Engineer: The target is the iron-sulfur cluster insertion protein ErpA from Clostridiaceae: MDKIIISEEAYKEFKEFLDENEVDNYSIRVNLAGFGCSGPAFNISVDDAKEGDITQKVNDIVFVVEEKLVDEFGGFKLLSTEENEGRGLSLKPIIESESGGCGSCGGGCH

The starting antibody Fv, numbered sequentially along each chain, is: VH: QVQLKQSGPGLVQPSQSLSITCTVSGFSLTNYQVHWVRQSPGKGLEWLGVINLGGKTLYNTPFTSRLSINKDNSKSQVFFKMNSLQSNDTAIYYCARPEEVLSKGFAYWGQGTLVTVSA VL: DILLTQSPVILSVSPGERVSFSCRASQSVSVYLHWYQQRTNGSPRLLIKYAKVLQSGIPSRFSGSGSGTDFTLSINSVESEDIADYYCQQTKSGLTTFGAGTKLELK

Here is the predicted structure of the unmutated complex.
Amino acid sequence: MDKIIISEEAYKEFKEFLDENEVDNYSIRVNLAGFGCSGPAFNISVDDAKEGDITQKVNDIVFVVEEKLVDEFGGFKLLSTEENEGRGLSLKPIIESESGGCGSCGGGCH
Amino acid sequence: QVQLKQSGPGLVQPSQSLSITCTVSGFSLTNYQVHWVRQSPGKGLEWLGVINLGGKTLYNTPFTSRLSINKDNSKSQVFFKMNSLQSNDTAIYYCARPEEVLSKGFAYWGQGTLVTVSA
Amino acid sequence: DILLTQSPVILSVSPGERVSFSCRASQSVSVYLHWYQQRTNGSPRLLIKYAKVLQSGIPSRFSGSGSGTDFTLSINSVESEDIADYYCQQTKSGLTTFGAGTKLELK
Repeated sequence: MDKIIISEEAYKEFKEFLDENEVDNYSIRVNLAGFGCSGPAFNISVDDAKEGDITQKVNDIVFVVEEKLVDEFGGFKLLSTEENEGRGLSLKPIIESESGGCGSCGGGCH
Repeated sequence: QVQLKQSGPGLVQPSQSLSITCTVSGFSLTNYQVHWVRQSPGKGLEWLGVINLGGKTLYNTPFTSRLSINKDNSKSQVFFKMNSLQSNDTAIYYCARPEEVLSKGFAYWGQGTLVTVSA
Repeated sequence: DILLTQSPVILSVSPGERVSFSCRASQSVSVYLHWYQQRTNGSPRLLIKYAKVLQSGIPSRFSGSGSGTDFTLSINSVESEDIADYYCQQTKSGLTTFGAGTKLELK
């Protein structure tokens, strides 16, 4: 049932992010923003649930995700900086795809 | 591709206002915050402020009384305005964006706008 | 404000040498420390994020280390295109700050 995996530490860090950005509507949509060197990239927006969305409440936050994205990625995990091995707060798919579209991170993505 | 393009250089009289437009492409201003940084001989790189996804702002303390950042999401434009310029405000002004919405550090930078405050 | 002190002010090296840049924070910034390169007439270029993570497109000769208050950027074999100013930035605080920079030049 849980399509968003989030620890207490990650929730606190994400809440700080929302507060710093003065987001005061906690209906948070996860979107596919594209593909980069590390695979799919996701972003967030403030949006209400619509027909065809999966919702999950975590404390005072309601995460909203299109069902198609849950089917493709199995759901999402929100990692704190520490959980992400010091790489910062991050939103990642549960089902990880193979390599991204760049092929070589040493050459840059253009 | 992500791009941030700034309006051209400016010559500003003392005590006048500076306005710079940062036009973005390859992303939506509803999904990413945009930061402003300047670089001067006297103070080096100095963070000025940010406008967030929802249009709220946070300004560095010395600038709170004279800095105004706004945006128009539909035009993909961020507007930087600073009042009461002095000679030590001569600098290159940049807009910048993180790599991903939740990440820190600035992966994308505008080309910079040289602003000279005449003596 | 969190103060970042970079040392030395200038590094003079020959091509092929290993070089290290220091950044020290006035209080712990954990891993929220990023490194930038700026060439003459260029915008800053993100090299290293979160102290140690190489940014996409940056040559593997660049590396970063440290956490807390003491951070190091290293180039294991300097090339002529590495001649630039190097800056650290902390983002632990919502009022992010930069170091004053270290200039890398060729002997």

Analyst: All structures and binding effects here are model predictions, not experimental findings.

Engineer: Does the first round, heavy-chain G105→S with light-chain G94→S, strengthen binding?

Analyst: No, predicted binding weakens sharply, with no reliable pose. Heavy-chain G105 has no steady contact and light-chain G94 only grazes target E20, so contacts don't explain it. One loop may need glycine's flexibility.

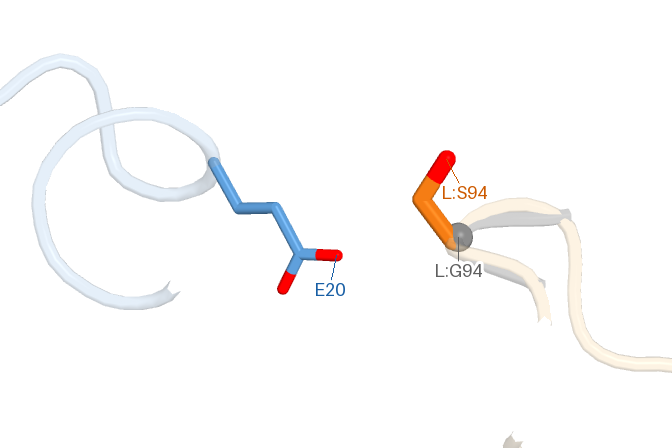
Light-chain G94→S near target E20, laid onto the earlier pose, with the old side chain gray, the new orange and target residues blue. Each close-up shows one of several predicted models, with close polar atoms joined by dashes; the text counts only contacts that most of the models share.

Engineer: Rate heavy-chain N52→R with V101→I.

Analyst: Very harmful, the model suggests, and it cannot place the antibody confidently. N52 in CDR-H2 hydrogen-bonds to the backbone of target N21, while V101 in CDR-H3 rests against target N43 and I44. Arginine may be too long for that bond, but either swap could be responsible.

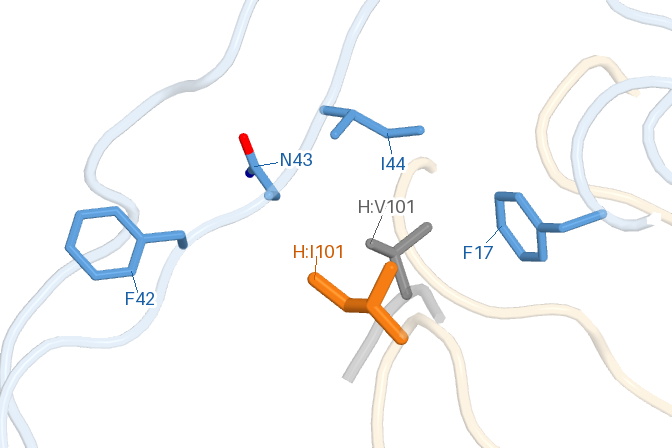
Heavy-chain V101→I beside target F17, F42, N43 and I44.

Engineer: What would you expect from heavy-chain L53→F, V101→F and Y108→I?

Analyst: Probably stronger binding, so this becomes the current lead. F101 keeps valine's contacts and also reaches target F17, plausibly covering more hydrophobic surface. Heavy-chain 53 moves from target I44 to V23, and 108 has no steady contact either way. Heavy-chain N31 gains a hydrogen bond to target N43, while light-chain Y32 stops packing on target T81. No single swap can claim the gain.

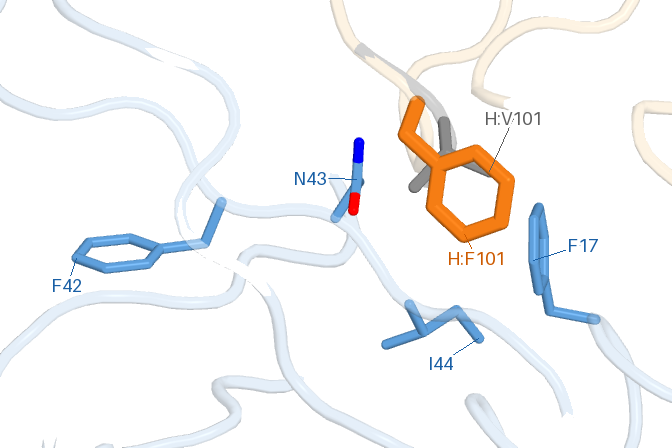
Heavy-chain V101→F beside target F17, F42, N43 and I44.

Engineer: Is heavy-chain F101→R with light-chain Y32→G and Y50→N better, worse or the same?

Analyst: Far worse in prediction, with no dependable pose. The swaps remove F101's ring from target F17 and I44, Y32's hydrogen bonds to target E13 and T81, and Y50's packing against target R87 and G88. Together, that is probably too much to lose.

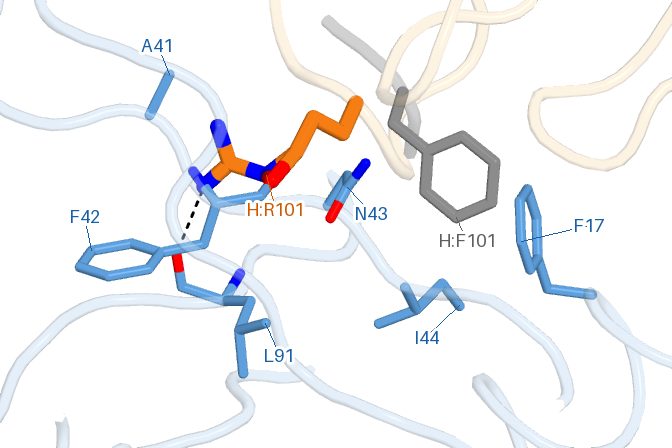
Heavy-chain F101→R among target F17, N43, I44 and L91.

Engineer: Does heavy-chain L102→R with light-chain Y32→F improve binding?

Analyst: No, computed binding falls steeply and no convincing pose emerges. L102 nestles among target F14, F17, L89 and S90, a largely nonpolar site where burying a charge should be costly. Phenylalanine also lacks Y32's hydrogen-bonding hydroxyl.

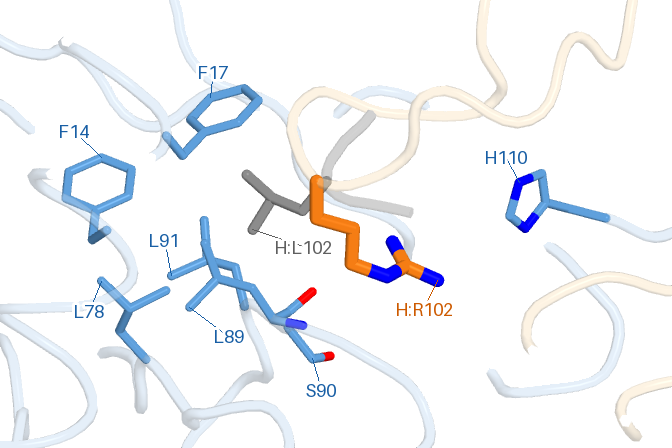
Heavy-chain L102→R among target F14, F17, L89 and S90.

Engineer: How do you rate heavy-chain G54→M with F106→W?

Analyst: Highly beneficial by prediction, and it becomes the current lead. G54 has no steady contact, whereas methionine's flexible, nonpolar chain reaches target V23 and V46. Heavy-chain F53 gains packing on target N21 as N52 loses it, and L102 leaves target F14. M54 is the visible explanation, though W106, without steady target contact, may help indirectly.

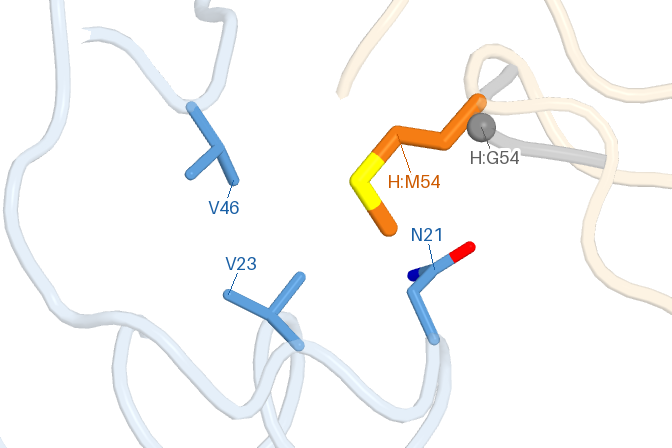
Heavy-chain G54→M beside target N21, V23 and V46.

Engineer: What should heavy-chain N31→R with F101→A do?

Analyst: Probably weaken binding. R31 lies against the target's N31 and N43 but loses the hydrogen bond to N43. A101 merely brushes target F17 and N43, suggesting an underfilled site. Heavy-chain F53 trades target N21 for S45, and L102 picks up target I44, apparently without compensating.

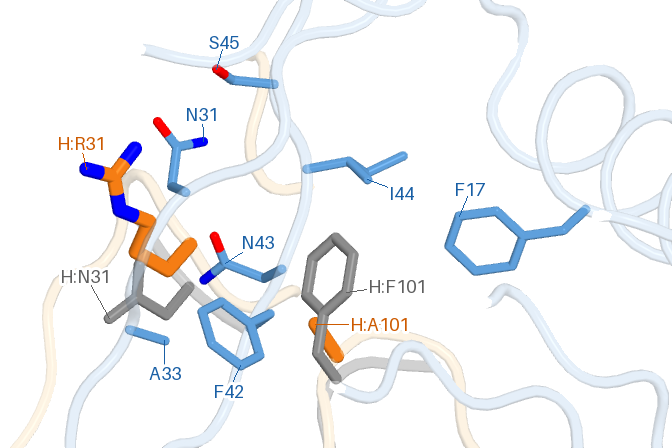
Heavy-chain N31→R and F101→A near target F17, N31, N43 and I44.

Engineer: How does heavy-chain F101→R with light-chain Y32→R and Y50→G compare with the current lead?

Analyst: Far worse, as modelled, without a trustworthy pose. Arginine again brings charge to the site by target F17 and I44, while the tyrosines contacting target E13, R87 and G88 disappear. Their separate costs remain unknown.

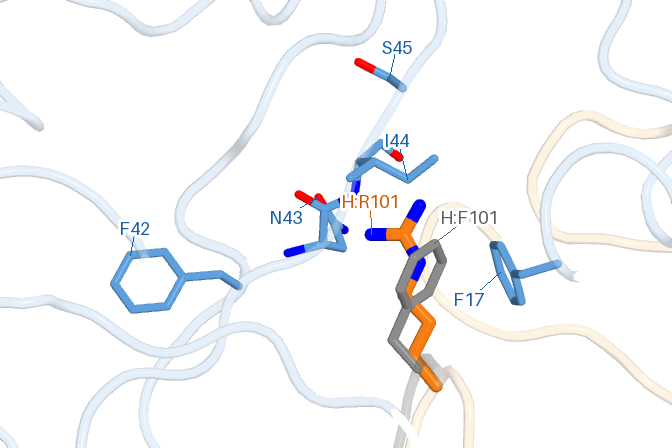
Heavy-chain F101→R, laid onto the earlier pose, near target F17, N43 and I44.

Engineer: Does heavy-chain F101→T with light-chain Y50→Q give stronger binding?

Analyst: No, predicted binding is much weaker. T101 retains only target F17, and Q50 only target R87. The pose shifts, with heavy-chain N31, N52 and F53 finding contacts at target I44, N21 and V23, respectively. Broad rings seem to seat the antibody better than these smaller polar groups.

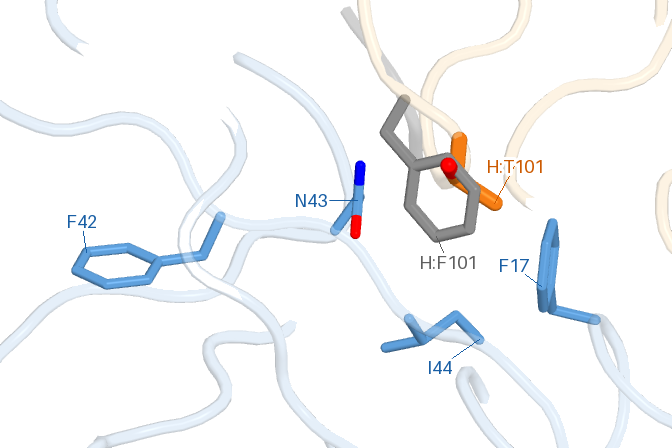
Heavy-chain F101→T beside target F17, F42, N43 and I44.

Engineer: Rate heavy-chain N31→G with light-chain G94→S.

Analyst: Neutral, most likely, so the current lead stays. G31 gives up the hydrogen bond to target N43, which therefore looks dispensable. S94 skims target E20, where glycine has no steady contact. Its tolerance here points toward heavy-chain G105→S as the first round's problem, although the background differs.

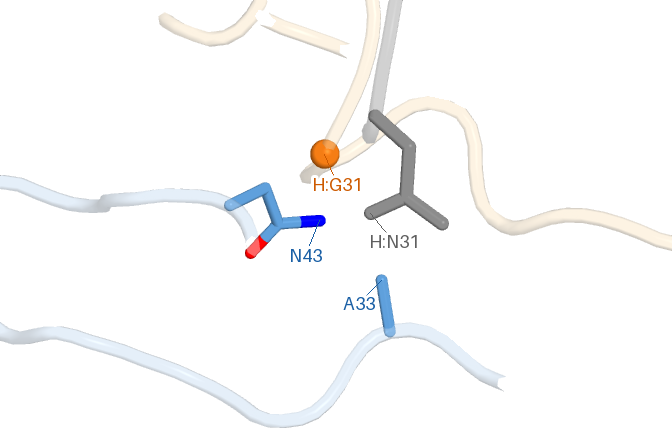
Heavy-chain N31→G near target A33 and N43.

Engineer: What do you expect from light-chain Y32→K with G94→K?

Analyst: Probably no real change, and neither is kept. K32 loses tyrosine's hydrogen bond to target E13 and only grazes target E16, while K94 gains packing against target E20. Positive charges may suit this acidic helix enough to offset the loss, though neither forms a salt bridge.

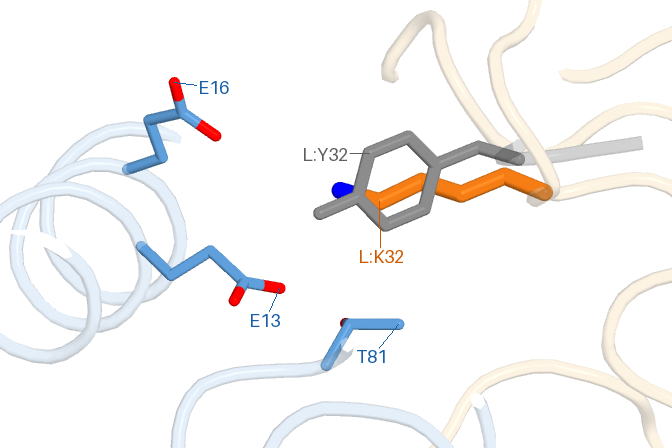
Light-chain Y32→K near target E13, E16 and T81.

Engineer: Is heavy-chain N52→D with L58→D better, worse or the same?

Analyst: Far worse, the model predicts. Aspartate lacks asparagine's side-chain hydrogen donor, and D52 loses the bond to the backbone of target N21. Heavy-chain 58 has no steady contact before or after, and M54 slips off target V23. Added negative charge near target E20 and E22 may also repel.

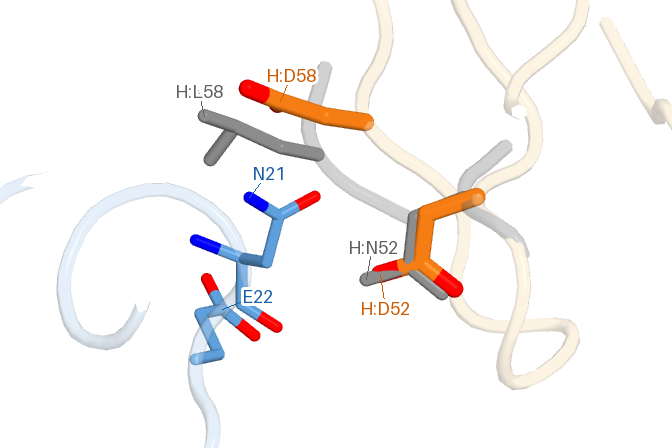
Heavy-chain N52→D and L58→D with target N21 and E22.

Engineer: Do heavy-chain F53→R and K104→T with light-chain Y32→A strengthen binding?

Analyst: No, modelled binding drops heavily, leaving no credible pose. F53's ring sits against target F17, N21 and I44, a probably poor home for charge. Threonine cannot replace K104's salt bridge to target E20, nor alanine Y32's bond to target E13.

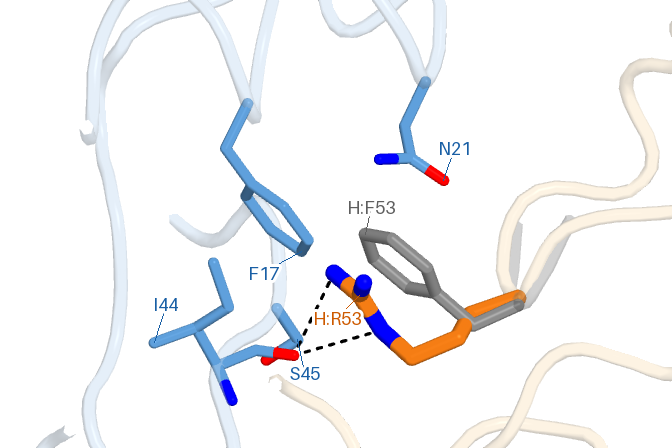
Heavy-chain F53→R beside target F17, N21, I44 and S45.

Engineer: Your rating for heavy-chain F53→E with L58→R?

Analyst: Most likely very harmful. E53 holds none of phenylalanine's contacts, and M54 loses target V23. R58 newly forms a salt bridge and backbone hydrogen bond with target E20, and heavy-chain Q33 bonds to target N21. These polar gains apparently cannot replace the hydrophobic packing.

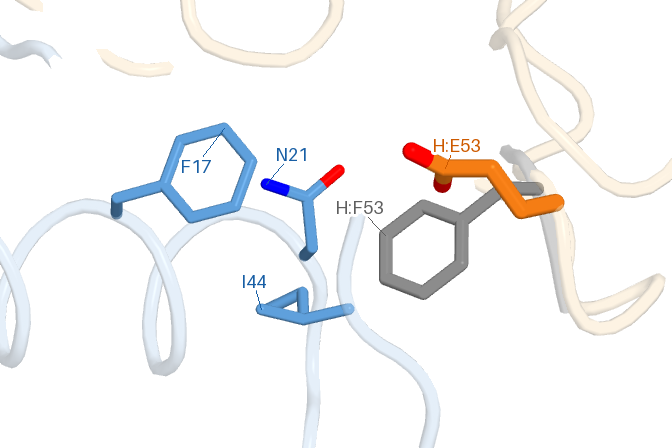
Heavy-chain F53→E near target F17, N21 and I44.

Engineer: What should heavy-chain N31→T and F53→L with light-chain V53→F do?

Analyst: Probably weaken binding. Heavy-chain L53 meets target V46 instead of F17, N21 and I44, and T31 trades the hydrogen bond to target N43 for glancing contacts. Light-chain F53 adds target G86 to R87, and heavy-chain L102 regains target F14. Since glycine is tolerated at heavy-chain 31, the lost ring is a likelier cause than the lost bond.

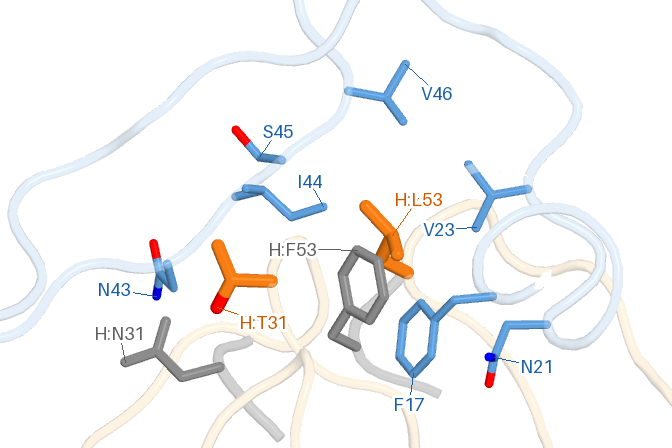
Heavy-chain F53→L and N31→T near target F17, N21, N43, I44 and V46.

Engineer: Is heavy-chain L102→P with light-chain Y32→R better, worse or the same?

Analyst: Predicted to be far worse, with no settled pose. Proline shortens the side chain lying against target F17, L89 and S90, and could distort CDR-H3. Arginine displaces Y32, which bonds to target E13, but lysine's tolerance there makes proline the stronger suspect.

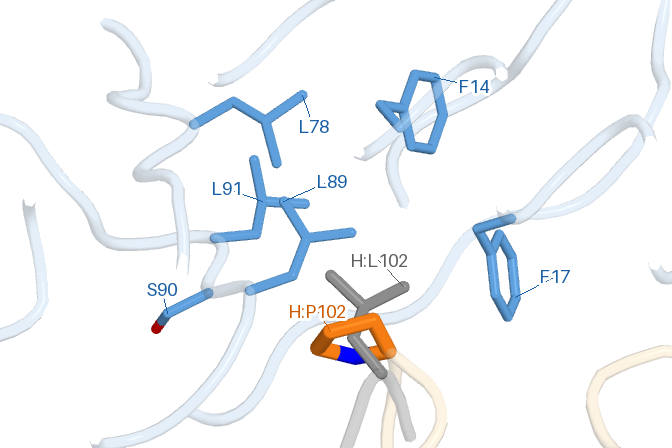
Heavy-chain L102→P among target F14, F17, L89 and S90.

Engineer: Which design is best overall?

Analyst: The one carrying heavy-chain L53→F, G54→M, V101→F, F106→W and Y108→I. Its predicted binding is far better than the start's, with moderate confidence in the interface: VH: QVQLKQSGPGLVQPSQSLSITCTVSGFSLTNYQVHWVRQSPGKGLEWLGVINFMGKTLYNTPFTSRLSINKDNSKSQVFFKMNSLQSNDTAIYYCARPEEFLSKGWAIWGQGTLVTVSA VL: DILLTQSPVILSVSPGERVSFSCRASQSVSVYLHWYQQRTNGSPRLLIKYAKVLQSGIPSRFSGSGSGTDFTLSINSVESEDIADYYCQQTKSGLTTFGAGTKLELK

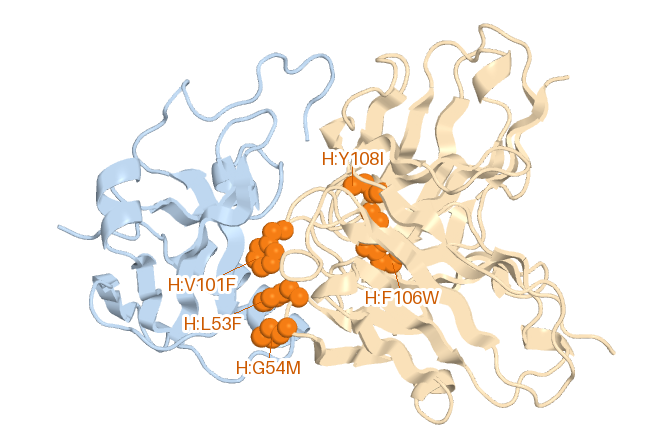
The final complex, with the target pale blue, the binder pale orange and side chains changed from the start as orange spheres.

Engineer: What does this target want from a binder?

Analyst: The predictions favor hydrophobic coverage around target F17 and I44, with phenylalanines at heavy-chain 53 and 101, leucine at 102 toward target L89, and methionine at 54 reaching target V23 and V46.

Around that core, they favor keeping heavy-chain N52 and K56 for the backbones of target N21 and E22, heavy-chain K104 for target E20, and light-chain Y50 against target R87 and G88. Heavy-chain 31 and light-chain 32 and 94 allow some variation.

They disfavor charged or smaller side chains in the core, proline at heavy-chain 102, added acids near the target's glutamates, and possibly replacing heavy-chain G105. Because the swaps come in groups, each single-position preference remains an inference.